The DUF1642 domain-containing protein of Terrisporobacter posed a problem of mixed chemistry. The site was made of strands rich in nonpolar side chains and loops that mingled nonpolar residues with charges, amides and glycines. To cover such a surface, a binder must fit the greasy parts while compensating polar groups for the water they lose. All structures and binding effects described here were computed, and none was measured.

The target sequence: MNKSDLKDGMVVTIRGGQQCILIERNLFKNNFTLNSTLFDYNEDLTHKKNKNNDIVKVFGIGKLKELWEREEVDWSKVPVGTKVKVSDDEIEWFNAYFIKKSSPITAFYVISAEGKLSDWSYCKLAEKPKEEVTFYDIDKEMHQYCYDHSEMCNRKCDTCGIKYILANYNLTRKDNK

The starting design, a helical minibinder of 72 residues: MDKNFQAIVRYFRRAIKESDEEMLKYLIPLIQFLIEQKKNSPDANSPEGKEQISTFYQLLEEAKKRLKEVQS

The starting design, which the model could not place reliably on the target, served as the first baseline. One variant combined L34→F/Q52→I, in binder helices 2 and 3, where neither original residue could be assigned a partner. The pair was predicted to be damaging and was dropped. Both mutations made the binder more hydrophobic, but its placement remained uncertain, so contacts offered no explanation.

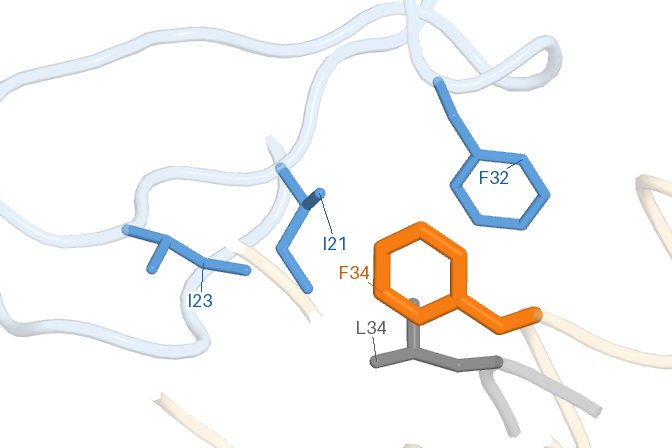
The binder's L34→F mutation near target I21, I23 and F32, with the old side chain gray, the new one orange and target residues blue. Only one of the repeated predictions is pictured each time, with dashes for its possible hydrogen bonds; the text counts only contacts that most of the models share.

Q37→N shortened an amide side chain in helix 2, again with no known partner. By the model, the variant was about as likely to bind as the baseline. Its position on the target was still unresolved, and the baseline stayed as it was.

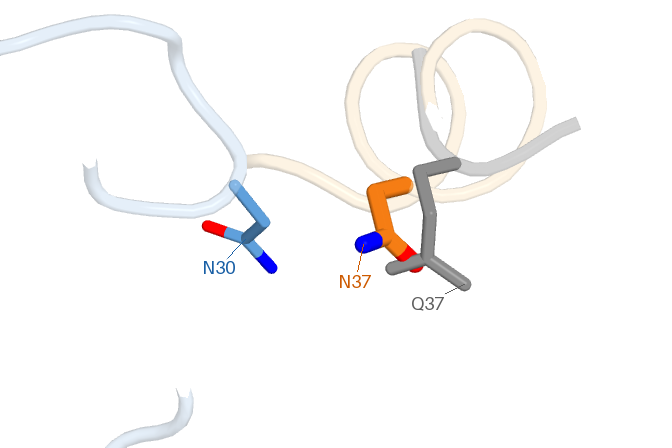
Binder Q37→N beside target N30.

K38→R exchanged one positive side chain for another at the neighboring position, whose contacts were equally undefined. This mutation was predicted to stabilize the complex and became part of the baseline. A credible binding mode now emerged, with R38 lying against target N31 and F32. Arginine ends in a flat guanidinium group that can rest on amides and aromatic rings, which may have suited this loop better than lysine's compact amine.

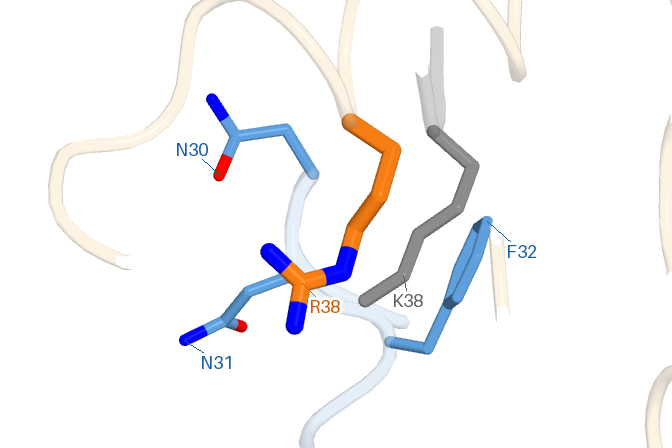
Binder K38→R with target N30, N31 and F32.

F5→I/F33→M replaced two aromatic rings: binder F5, in helix 1, had touched target F32, while F33, in helix 2, had covered target V11 and L64. The model judged the variant less likely to bind, and it was set aside. It no longer had a dependable orientation on the target. Both replacements were hydrophobic, suggesting that ring shape or size mattered at one or both positions.

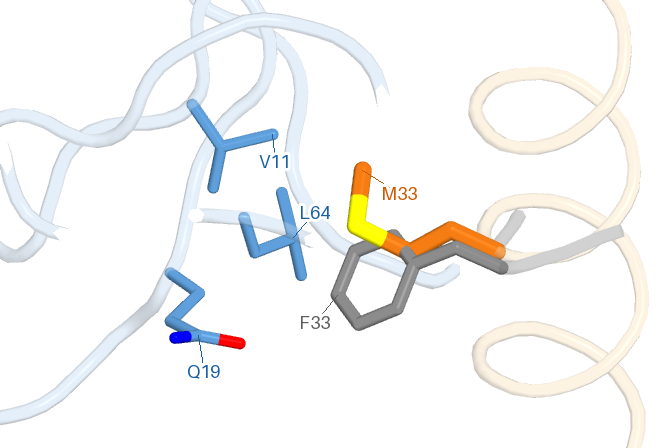
Binder F33→M near target V11, Q19 and L64, with the variant laid onto the earlier design's pose.

In A7→T/Q52→N, the helix 1 alanine had made no lasting contact, and the helix 3 glutamine had only grazed target N31 and F32. Together the mutations were predicted to be advantageous, and both were kept. T7 reached target F28, and N52 settled against target F32. Elsewhere, binder R10 formed a salt bridge with target E24, while binder M23 and Y26 met target I61 and G62, respectively. A closer fit around the two target rings may have seated the whole binder better, though neither mutation could be credited alone.

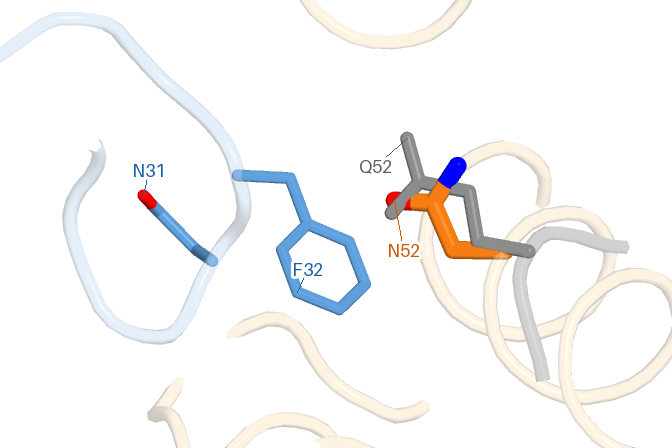
Binder Q52→N next to target N31 and F32.

I8→A trimmed a helix 1 side chain that had nestled among target I23, F28 and F32. The prediction was a strongly destabilized complex, and isoleucine stayed. Of those partners, A8 retained only F32. The interface also shifted: binder Y26 left target G62, F33 left target L64 and R38 left target F32. New contacts, including a hydrogen bond from binder N4 to the backbone of target F32, did not compensate. A methyl group was probably too small to fill this hydrophobic hollow.

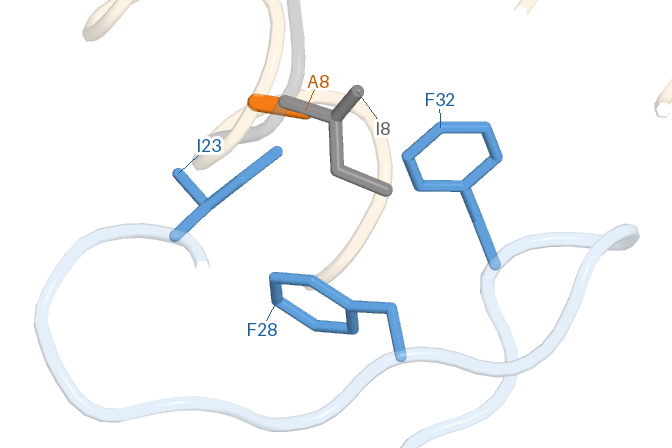
Binder I8→A among target I23, F28 and F32.

R38→N put a short, neutral amide in place of the arginine resting on target N31 and F32. This was predicted to be severely damaging and was not adopted. The model lost any clear placement of the binder. Asparagine could still form hydrogen bonds, but presumably lacked the reach and broad charged tip of arginine.

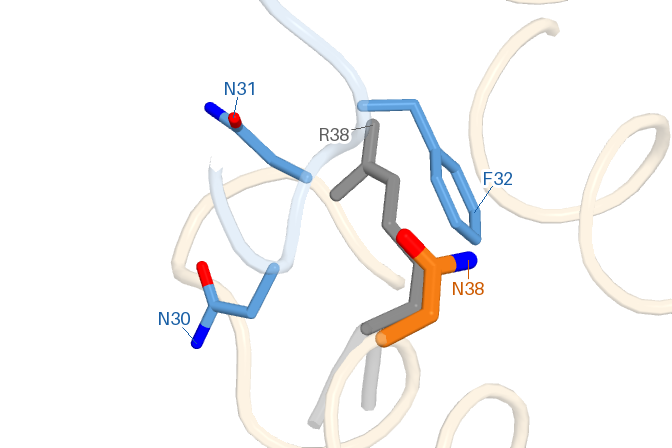
Binder R38→N facing target N30, N31 and F32.

F33→H/R38→K altered both the ring touching target L64 and the arginine touching target N31 and F32. By the model, this variant was far less likely to bind, so the baseline held. No trustworthy binding mode remained. The return to lysine undid an earlier predicted gain while preserving positive charge, again suggesting that charge alone was insufficient. Histidine's more polar ring may have added a penalty beside the target leucine.

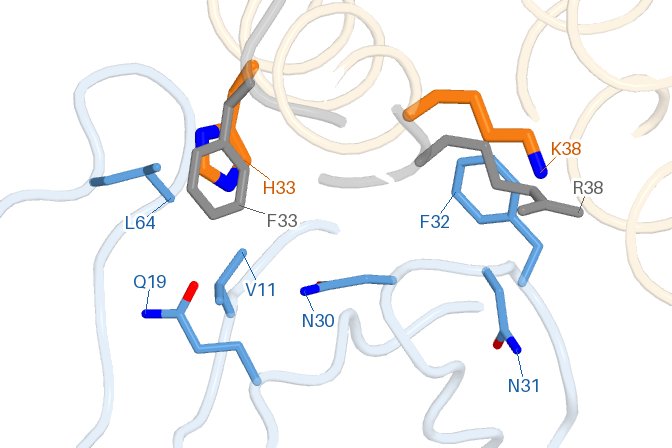
Binder R38→K and F33→H with target V11, Q19, N30, N31, F32 and L64.

I8→F brought a larger, aromatic side chain to the position enclosed by target I23, F28 and F32. A large loss of stability was predicted, and the mutation was discarded. The binder could no longer be positioned with any certainty. Taken with the alanine result, this suggested a space of limited size, which isoleucine filled and a rigid ring overcrowded.

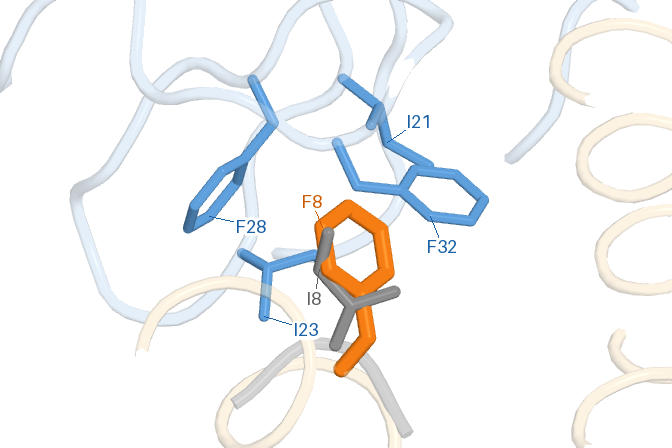
Binder I8→F amid target I21, I23, F28 and F32.

N4→F/F33→Y changed a helix 1 amide that had touched target F28 and added a hydroxyl to the ring beside target L64. The combination was predicted to destabilize the complex and was left behind. F4 met target L34 instead, and Y33 lay against target V11, G62 and K63. Binder Y11 and F12 picked up target E24 and I23, respectively, but the salt bridge from R10 vanished, as did the contacts of T7 with target F28 and M23 with target I61. The added bulk seemed to have shifted the binder into a poorer fit, with either mutation possibly responsible.

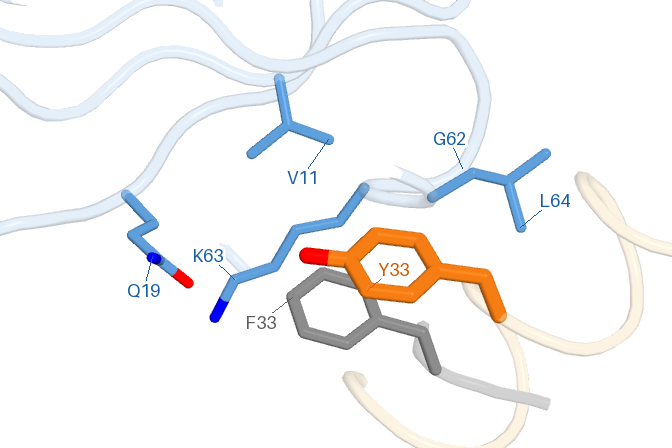
Binder F33→Y near target V11, Q19, G62, K63 and L64.

N4→D/Q37→N placed an acid at the position touching target F28 and shortened a glutamine that had merely brushed target Q19 and N30. The model found this variant more likely to bind, and it became the baseline. D4 contacted target F28, T33 and L34 and hydrogen-bonded to the backbone of that leucine, a natural role for a carboxylate facing a backbone NH. N37 lay against target N30 and formed a hydrogen bond with it. Q37→N had made little predicted difference alone, but that was before the binder had a defined position, so either new bond might have contributed here.

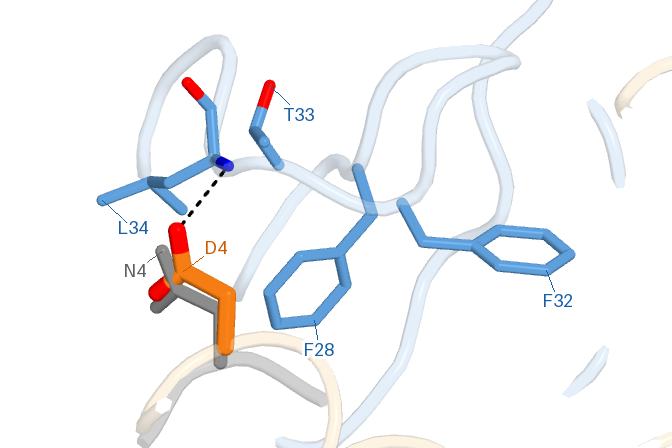
Binder N4→D alongside target F28, F32, T33 and L34.

F5→L/L34→A/S41→K/N52→R changed residues around one target loop. Binder F5, L34 and N52 had all touched target F32, while S41, in a binder loop, had skimmed target N30 and N31. The set was predicted to be highly damaging, and none of it was retained. The binder's orientation became indeterminate. Shrinking two nonpolar side chains while introducing long cations plausibly dismantled the enclosure around target F32, although the individual effects could not be separated.

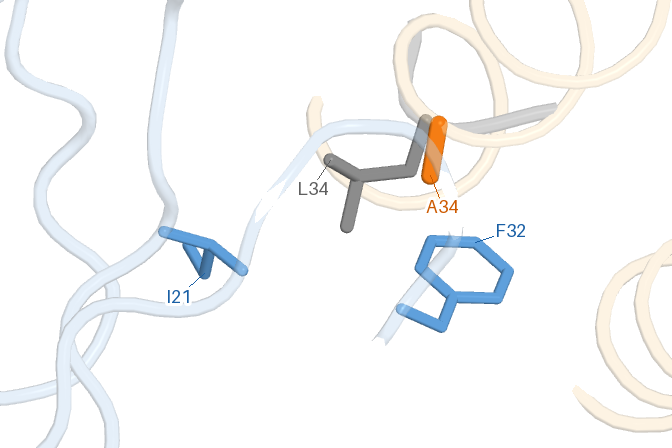
Binder L34→A near target I21 and F32, with the variant laid onto the earlier design's pose.

R38→T substituted a short, branched side chain for the arginine against target N31 and F32. It was predicted to destabilize the complex greatly, and arginine remained. T38 kept target F32 but lost N31. Binder Y11 and Y26 gained hydrogen bonds to target D8, yet the R10 salt bridge disappeared, along with the contacts of T7 with target F28 and M23 with target I61. As with lysine and asparagine, the lack of a long arm ending in guanidinium was the likely cause.

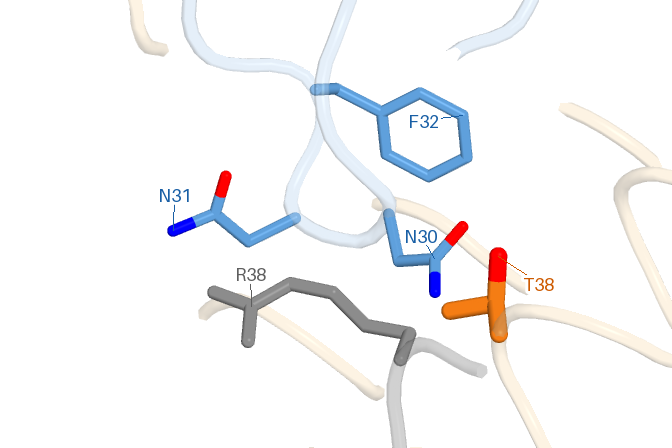
Binder R38→T beside target N30, N31 and F32.

P29→V replaced a proline within helix 2 that had no persistent target partner. The model predicted an advantage, and valine entered the baseline. V29 touched target L64, adding nonpolar contact. Because proline cannot donate a backbone hydrogen bond, its removal may also have steadied the helix that carried binder Y26, F33 and R38.

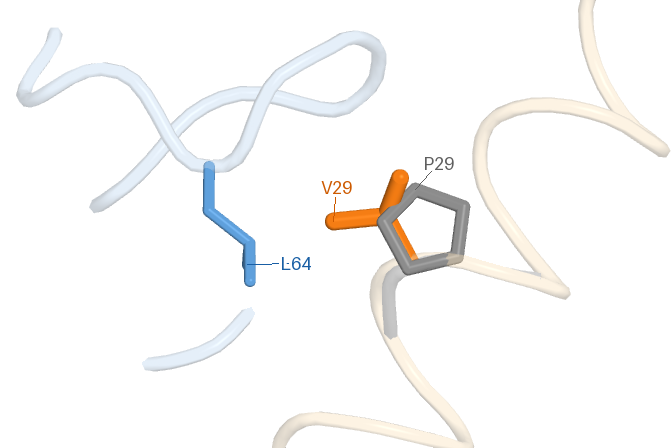
Binder P29→V next to target L64.

A15→M/I28→V/F56→M/V70→I spanned all three helices. Of the original residues, only F56, in helix 3, had been in regular contact with the target, at F32. The variant was more likely to bind, by the model, and all four mutations were carried forward. M56 still touched target F32, and the other three stayed out of the interface. Meanwhile, binder L34 gained target I21, and R38 formed a hydrogen bond to the backbone of target N31. Repacking among the helices may have improved how they presented these residues, but no single mutation could be identified as the cause.

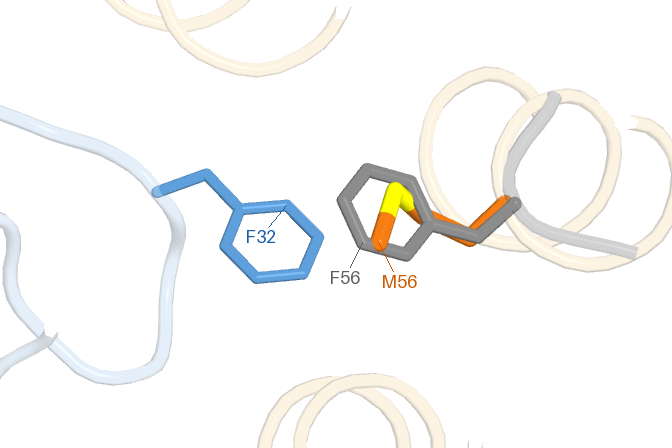
Binder F56→M against target F32.

D2→A/F5→M/I8→K/Y11→R remodeled the binder's N-terminal region. D2, in a loop, had no steady partner, F5 had touched target F32, and I8 had sat among target I23, F28 and F32. Y11, also in helix 1, had contacted target D8 and I23 and hydrogen-bonded to the backbone of target G9. The predicted damage was severe, and the baseline was unchanged. The model found no convincing arrangement of the two proteins. Burying lysine's charge in the hydrophobic hollow was a plausible cause, though the loss of two aromatic rings could also have mattered.

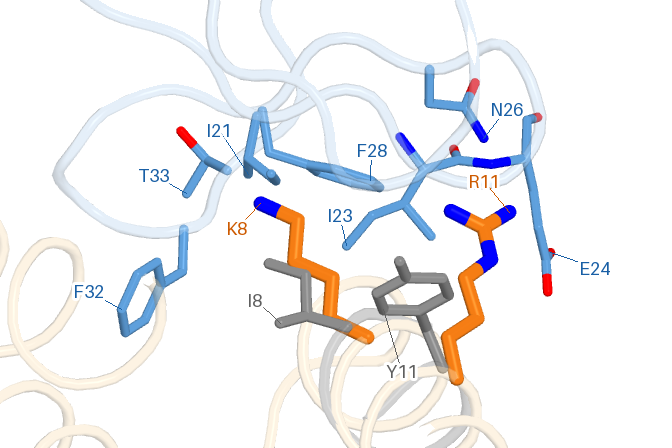
Binder Y11→R and I8→K near target I21, I23, E24, N26, F28, F32 and T33, with the variant laid onto the earlier design's pose.

T7→L/Y26→W enlarged two interface residues. T7 had touched target F28, while Y26, in helix 2, had lain across target G9, I61, G62 and L64 and hydrogen-bonded to the G9 backbone. The pair was predicted to destabilize the complex and was not kept. L7 still met target F28, but W26 touched only target D8 and I61, without the hydrogen bond. Binder Y11 gained a hydrogen bond to target D8 and R14 a salt bridge with target E24, whereas D4, I8 and M23 lost target F28, I23 and I61, respectively. Tryptophan may have fitted the glycine-lined surface less well than tyrosine, although leucine could have shared in the disturbance.

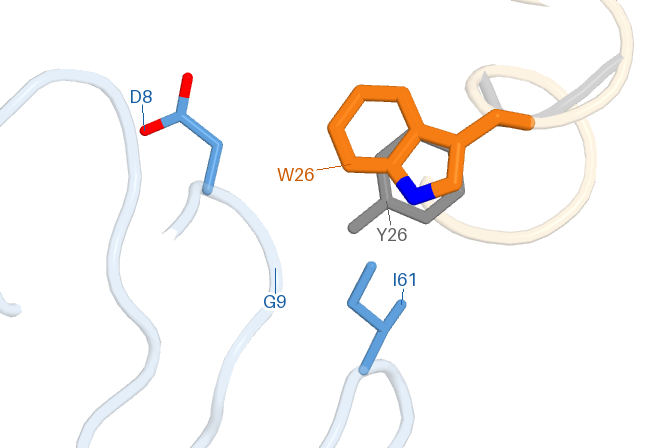
Binder Y26→W with target D8, G9 and I61, with the old binder laid onto the new pose.

The best design overall was therefore the baseline carrying N4→D/A7→T/A15→M/I28→V/P29→V/Q37→N/K38→R/Q52→N/F56→M/V70→I. It was predicted to be far more likely to bind than the starting design, and the model placed its interface with confidence.

Its sequence: MDKDFQTIVRYFRRMIKESDEEMLKYLVVLIQFLIENRKNSPDANSPEGKENISTMYQLLEEAKKRLKEIQS

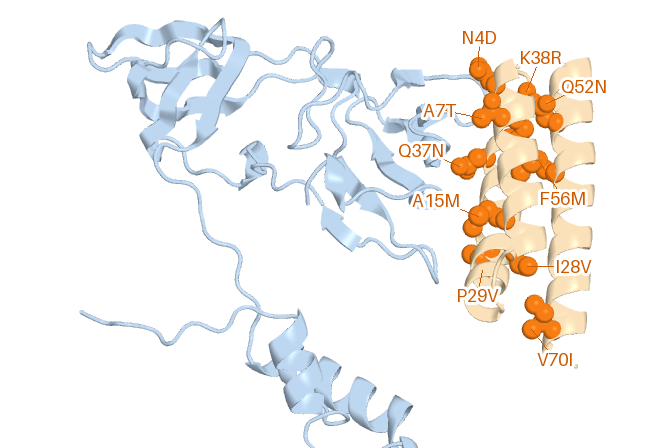
The whole final complex, with the target pale blue, the binder pale orange and the side chains that differ from the start shown as orange spheres.

The predictions favored a binder that surrounded target F32, here with F5, I8, L34, R38, N52 and M56. The clearest preferences came from single mutations. Position 8 called for a medium-sized aliphatic side chain, isoleucine, among target I23, F28 and F32. Position 38 called for arginine, lying on target N31 and F32 and bonding to the N31 backbone. Valine was preferred to proline at position 29, though its contact with target L64 did not persist in the final model.

Other preferences rested on combined mutations or modeled contacts and were less certain. Phenylalanine was favored at position 5 and at position 33, where it covered target V11, Q19 and L64, and binder M23 and L30 extended the nonpolar contact to target I61 and I21. Tyrosines at 11 and 26 paired ring contact with hydrogen bonds to the backbone of target G9. Small polar residues suited the margins, with D4 bonding to the backbone of target L34, T7 resting on target F28 and N37 bonding to target N30, while R10 paired with target E24.

The predictions argued against shrinking, enlarging or charging position 8, replacing R38 even with lysine, exchanging the interface aromatics at 5, 11, 26 and 33, or stripping nonpolar bulk from around target F32. New contacts elsewhere did not make up for disturbing that fit.